Biochemist: A phenylalanine on a helix of our target, polyhydroxyalkanoic acid synthase from Pseudomonadota, sits among side chains from two helices of an 82-residue minibinder.

The target is: MRVPIKHDLPKEEVRRRLRERMPELPEHMPGGAAEMSSEWPSEDCMKLAVTAVGQTVRVAIEIEEKQVIVDLDLPPMLSFFKPLIAAAVADKGTRLLSGPDSDRGTKS

The starting binder is: HKLSKEELIRRIKALMRRLEEYIARARSARDYAILVIFYLIAEELLKMVEEGELEEAQKYLEKAEKAAEDHFKQIEERRRNQ

Predicted complex (target, then binder):
């Protein structure tokens, strides 16, 4: 499924925030034991890899001028929940791209 | 039958607790990803309940509990067969 996340930043700033803040995501997830890494096949494409027990799950993130597209490969058993999953991804993505809110001190 | 806000929150949190246990012991990236997605769903359900959308939250919760339980059973079967 593809989830758009609006932004009003230059693409270069989006790339910087994704590179800088993506390592913080495991801190907000239960378990926190999975290893996360990112790779950049191109300037406008990031692939997030979640590795557990030697297996890797990938999420594709595409950077556009006014939005970021998160491409998730959902198993069919989760299709009923697509609206909730989209809302969750959009909320977390917006918070990732929008922080730090001025002087709140969100520092990497 | 309509559940109260407090009953919904209690059941959502119980689901989250079970998910955390399975996430901590996940042995495959696919299981980990599915379990984390259920956890995100549960977080969204808490938001719906806090915003007062109780009937819709209950509908999703009942489906999520069943789907998550089916996945837990598959994980347990794989563990017993290894």
């Amino acid at each position: 499924m593809r989830v758009p996340i609006k932004h009003d930043l230059p693409k270069e700033e989006v790339r910087r925030r994704l590179r800088e803040r993506m390592p913080e995501l495991p801190e907000h997830m239960p378990g926190g034991a999975a290893e996360m890494s990112s790779e950049w096949p191109s300037e406008d494409c990031m692939k997030l890899a979640v590795t557990a027990v030697g297996q890797t799950v990938r999420v594709a993130i595409e950077i556009e001028e006014k939005q970021v597209i998160v491409d998730l490969d959902l198993p069919p058993m989760l299709s009923f929940f697509k609206p909730l999953i989209a809302a969750a991804v959009a909320d977390k993505g917006t918070r990732l791209l929008s922080g730090p809110d001025s002087d709140r001190g969100t520092k990497s | 039958h309509k559940l109260s806000k407090e009953e919904l929150i209690r059941r959502i949190k119980a689901l989250m607790r079970r998910l955390e246990e399975y996430i901590a012991r996940a042995r495959s990236a696919r299981d980990y990803a599915i379990l984390v997605i259920f956890y995100l769903i549960a977080e969204e359900l808490l938001k719906m309940v806090e915003e007062g959308e109780l009937e819709e939250a209950q509908k999703y919760l009942e489906k999520a509990e069943k789907a998550a339980e089916d996945h837990f059973k598959q994980i347990e079967e794989r563990r017993r067969n290894q």

Structural biologist: That is target Phe81, facing binder helices 2 and 3. Every structure and outcome here is computed, and none is measured. Each trial changes the best binder so far, the baseline, which only an improvement replaces.

Biochemist: Lys63Gln changes a helix 3 lysine lying against target Phe80 and Phe81. Which is predicted to bind more tightly, variant or baseline?

Structural biologist: Neither; they look equivalent. Glutamine touches both rings too, so the charge seems dispensable.

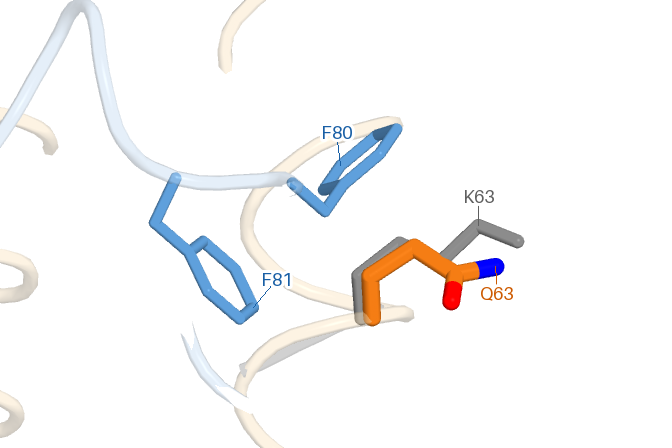
Lys63Gln beside target Phe80 and Phe81, with the old side chain gray, the new one orange and target residues blue. In every panel, a dashed line is a polar contact in that particular model; the text goes by what most predictions agree on, which may be fewer bonds.

Biochemist: Ala64Lys replaces the next residue, which rests on target Phe81. Keep or toss?

Structural biologist: Toss; predicted binding is far worse, and no reliable bound arrangement emerges. A long, charged side chain probably cannot fit against the ring.

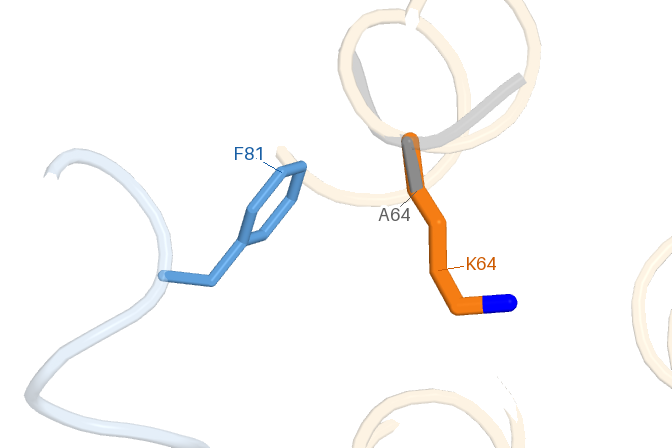
Ala64Lys beside target Phe81.

Biochemist: Ile23Val shortens a helix 1 residue touching target Pro30. Does binding become more or less favorable?

Structural biologist: It is predicted to stay level. Valine still reaches the proline, apparently without needing the extra carbon.

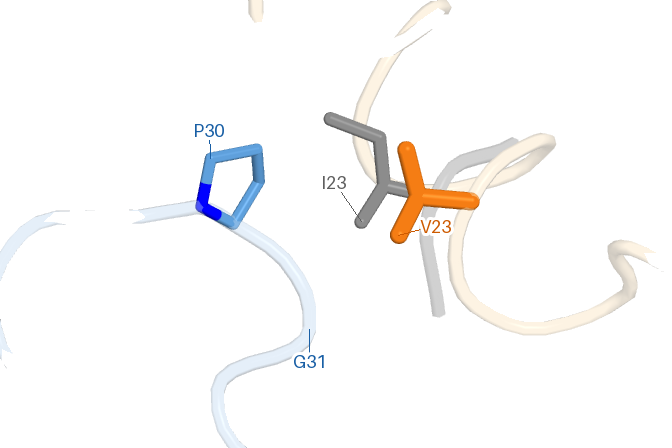
Ile23Val beside target Pro30 and Gly31.

Biochemist: Glu20Ala removes a helix 1 glutamate that grazes target Pro30. Stronger binder, weaker or no change?

Structural biologist: No predicted change. Alanine settles against the proline, but that small contact seems to add little.

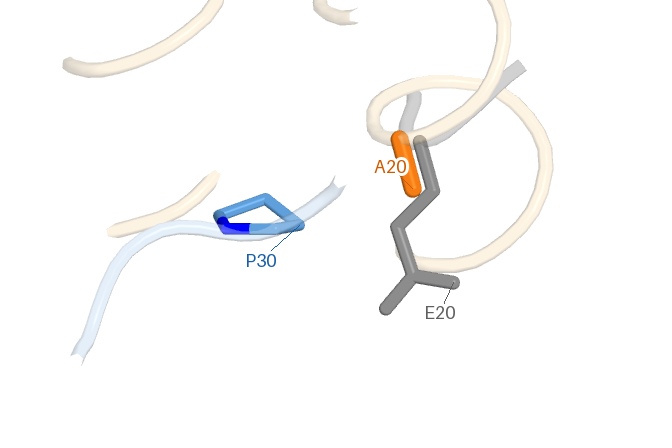
Glu20Ala beside target Pro30.

Biochemist: Ile41Arg comes with Lys63Glu. Ile41, on helix 2, meets target Phe81 and Ile85, and Lys63 meets target Phe80 and Phe81. Could the pair boost affinity?

Structural biologist: No, predicted affinity drops sharply, and the binder's placement becomes uncertain. Burying arginine among hydrophobic residues is a plausible cause, though the changes aren't separated.

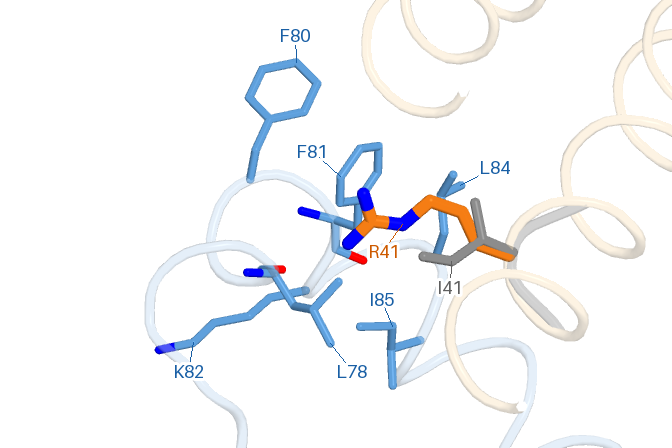
Ile41Arg laid onto the earlier design's pose, near target Leu78, Phe81, Leu84 and Ile85.

Biochemist: Phe38Met replaces a helix 2 ring contacting target Met77 and Leu78. Which version binds more tightly?

Structural biologist: They are predicted to be about equal. Methionine keeps only target Leu78, while binder Ile37 picks up target Leu74, perhaps compensating.

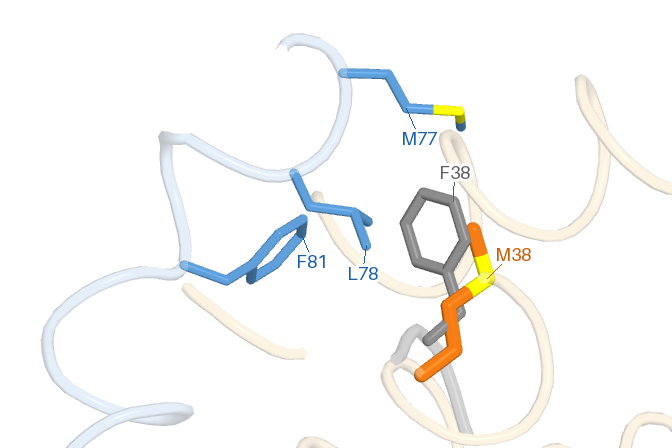
Phe38Met beside target Met77, Leu78 and Phe81.

Biochemist: Tyr32Trp enlarges a helix 2 ring sitting on target Ala34. Keep or toss?

Structural biologist: Keep; predicted binding improves, and Trp32 joins the baseline. It holds target Ala34 and adds target Val50 and Ala52, although binder Ala33 loses target Val57. The broader ring probably covers this hydrophobic patch better.

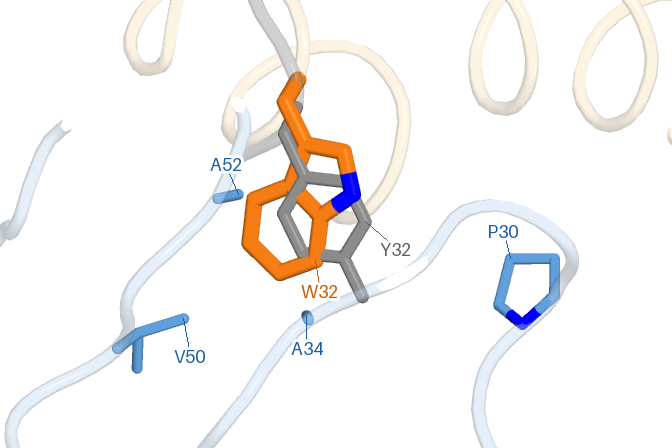
Tyr32Trp beside target Ala34, Val50 and Ala52.

Biochemist: Ala24Met lengthens a helix 1 residue that just brushes target Gly32. How does that affect the favorability of binding?

Structural biologist: The prediction is essentially unaffected. Methionine lies across target Gly31 and Gly32, but glycines probably offer it little burial.

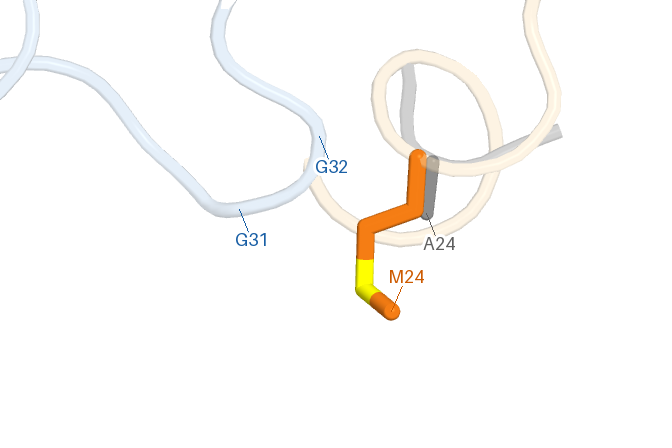
Ala24Met beside target Gly31 and Gly32.

Biochemist: Ala26Phe comes with Glu43Gly. Ala26, in a loop, grazes target Val53, and Glu43, on helix 2, forms a salt bridge with target Lys92. Stronger, weaker or unchanged?

Structural biologist: Weaker, as modelled. Neither new residue holds a lasting contact, and Trp32 loses target Ala52, though Ala29 gains target Thr56. The lost bridge, a more flexible helix or a disturbed loop could each contribute.

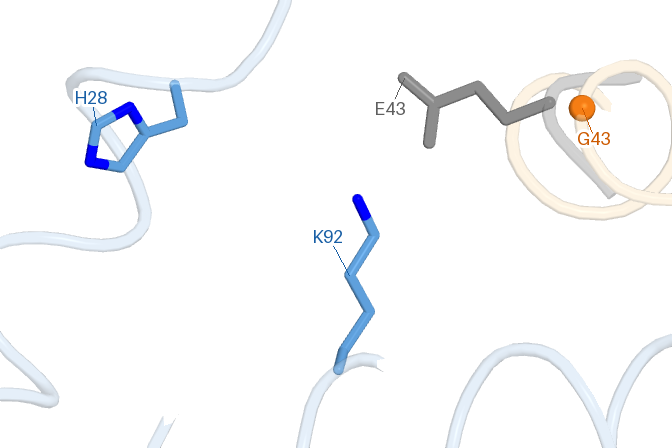
Glu43Gly beside target His28 and Lys92.

Biochemist: Ile41Gly removes the side chain meeting target Phe81 and Ile85. Could that strengthen binding?

Structural biologist: No, predicted binding is far weaker. Glycine only skims target Leu84, though Ile37 gains target Leu74. It probably leaves a hole in the hydrophobic interface and may loosen the helix.

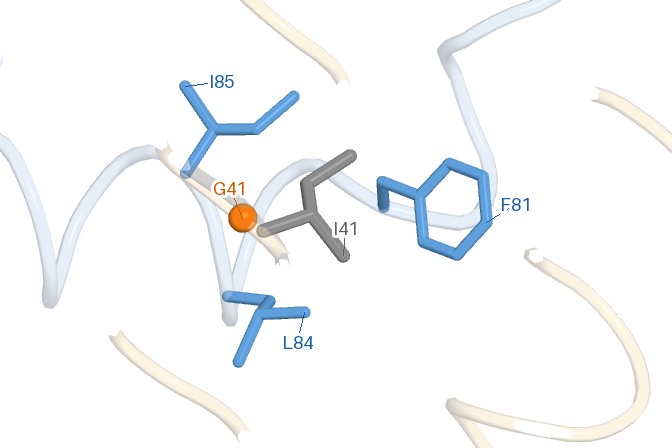
Ile41Gly beside target Phe81, Leu84 and Ile85.

Biochemist: Ala26Leu with Phe38Leu alters the light touch on target Val53 and the ring on target Met77 and Leu78. Does variant or baseline bind more tightly?

Structural biologist: The baseline, by a wide predicted margin. Leu26 finds no stable partner, and Leu38 retains only target Leu78. Methionine at 38 gives up the same contact harmlessly, so I suspect the loop change, though this pair cannot prove it.

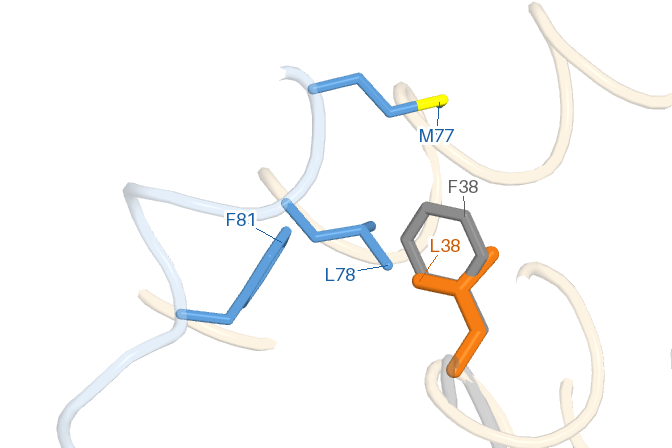
Phe38Leu beside target Met77, Leu78 and Phe81.

Biochemist: Ile41Trp puts a large ring where isoleucine meets target Phe81 and Ile85. Keep or toss?

Structural biologist: Toss; computed binding is much worse, with no dependable placement. Tryptophan is probably too bulky. Together with glycine and arginine, it suggests a site suited to a medium-sized hydrophobic residue.

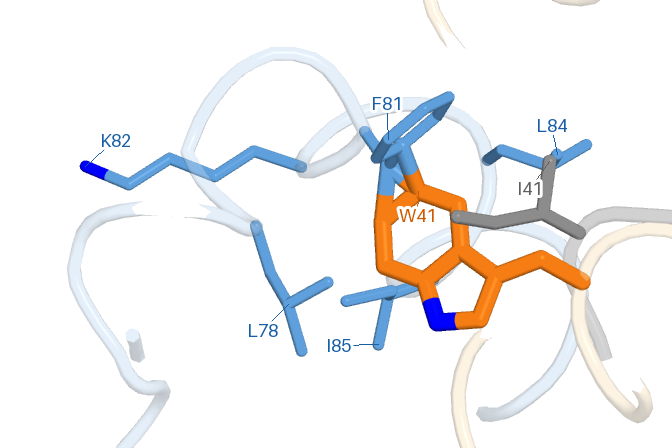
Ile41Trp beside target Leu78, Phe81, Leu84 and Ile85.

Biochemist: Leu35Asn and Glu44Gln are both on helix 2. Leu35 has no regular target contact, while Glu44 touches target Leu84 and Ala87. What happens to the favorability of binding?

Structural biologist: It is predicted to rise, and both changes enter the baseline. Asn35 has no regular contact either. Gln44 keeps its neighbors, adds target Ala88 and hydrogen-bonds to target Asp91, while Leu40 takes over target Met29 from Val36. The amide plausibly replaces repulsion between two acids with a hydrogen bond, but neither change is tested alone.

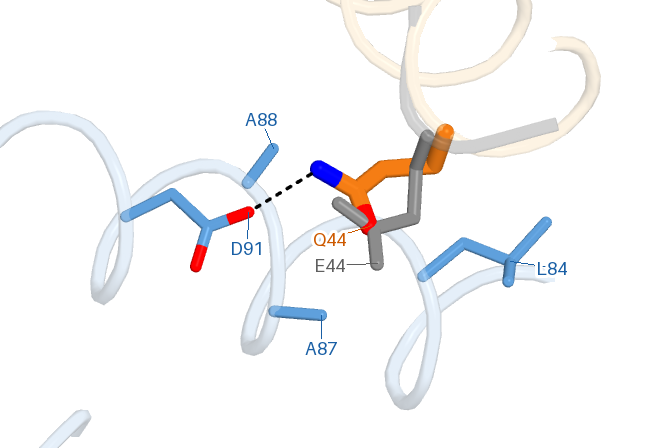
Glu44Gln beside target Leu84, Ala87, Ala88 and Asp91.

Biochemist: Ala26Val changes only the loop alanine grazing target Val53. Stronger, weaker or the same?

Structural biologist: Far weaker, by prediction. Valine still grazes that residue, but Ala29 loses a backbone hydrogen bond to target Gln55, Trp32 loses target Ala52, and His71 loses target Met77. A larger residue may displace the loop and shift the binder, which would also fit the phenylalanine and leucine trials.

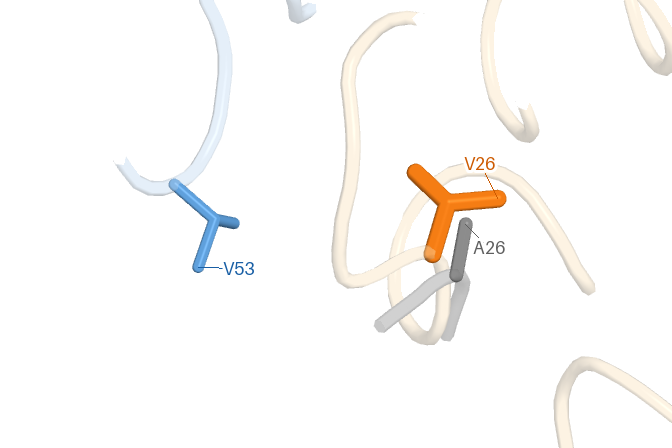
Ala26Val beside target Val53.

Biochemist: Trp32Tyr with Gln44Glu restores two starting residues. Trp32 covers target Ala34, Val50 and Ala52; Gln44 touches target Leu84, Ala87 and Ala88 and bonds to target Asp91. Could this raise affinity?

Structural biologist: No, predicted affinity falls steeply. The contact with target Ala52 and the bond to target Asp91 disappear, as does Ala29's bond to target Gln55. Asn35 remains, so it apparently cannot sustain the gains alone.

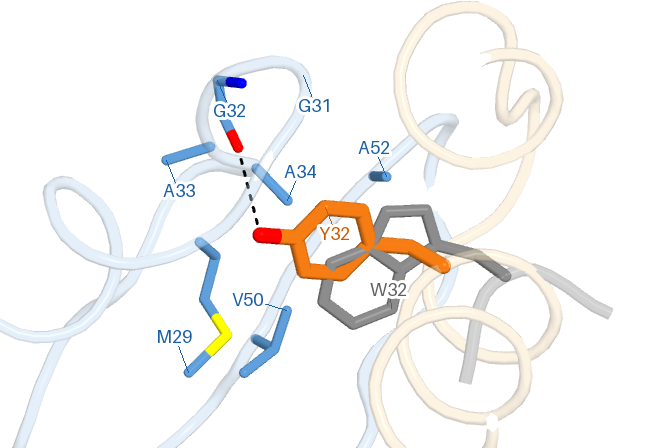
Trp32Tyr beside target Ala34, Val50 and Ala52.

Biochemist: Ile23Leu comes with Tyr39Gln. Ile23 touches target Pro30 and Gly31, and Tyr39, on helix 2, touches the same proline. Which design binds more tightly?

Structural biologist: The baseline is predicted to. Leu23 keeps only target Gly31, and His71 loses target Met77, though Gln39 and now Leu40 touch the proline. Proline often packs well against aromatic rings, so losing tyrosine may matter, as may leucine's different shape.

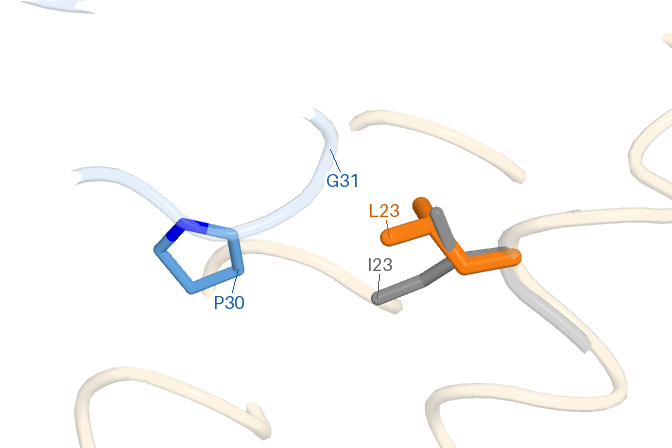
Ile23Leu beside target Pro30 and Gly31.

Biochemist: Ala29Ser adds a hydroxyl where helix 2 rests on target Gln55 and makes a backbone hydrogen bond to it. Keep or toss?

Structural biologist: Toss; predicted binding worsens. Serine keeps the contact but loses the bond, and target Met29 meets Trp32 instead of Leu40. The hydroxyl may disturb the local backbone geometry.

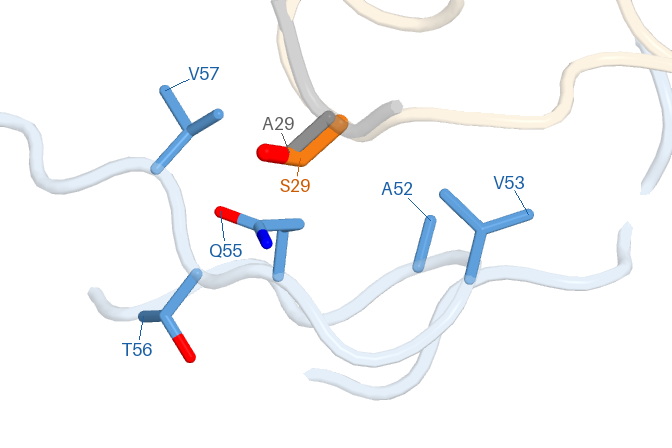
Ala29Ser beside target Val53, Gln55 and Thr56.

Biochemist: Which design comes out best?

Structural biologist: The one carrying Tyr32Trp, Leu35Asn and Glu44Gln. It is predicted to bind far better than the start, with a confidently modelled interface.

Its sequence is: HKLSKEELIRRIKALMRRLEEYIARARSARDWAINVIFYLIAEQLLKMVEEGELEEAQKYLEKAEKAAEDHFKQIEERRRNQ

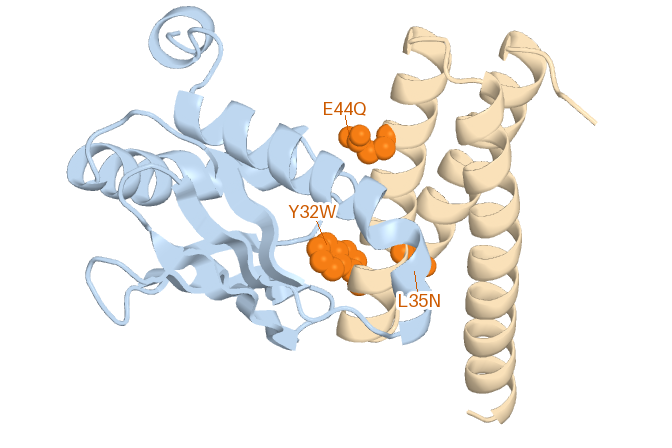
The final complex, with the target pale blue, the binder pale orange and side chains that differ from the start as orange spheres.

Biochemist: So what does this target want from a binder?

Structural biologist: The predictions favor a close hydrophobic fit around target Phe81, with medium-sized Ile41 and small Ala64. Ile37, Tyr60 and Ala67 also line that region, though they go untested. They favor a broad ring at 32 over target Ala34, Val50 and Ala52, alanines at 26 and 29, and Ile23 with Tyr39 around target Pro30. At the polar edge, the favored design offers Gln44 and Lys47 to target Asp91, and Glu43 to target Lys92.

Binder positions 20, 23, 24, 38 and 63 tolerate the single changes tried, without predicted gain. The things to avoid are a hole, a bulky ring or probably a charge at 41, lysine at 64, serine at 29 and larger side chains at 26.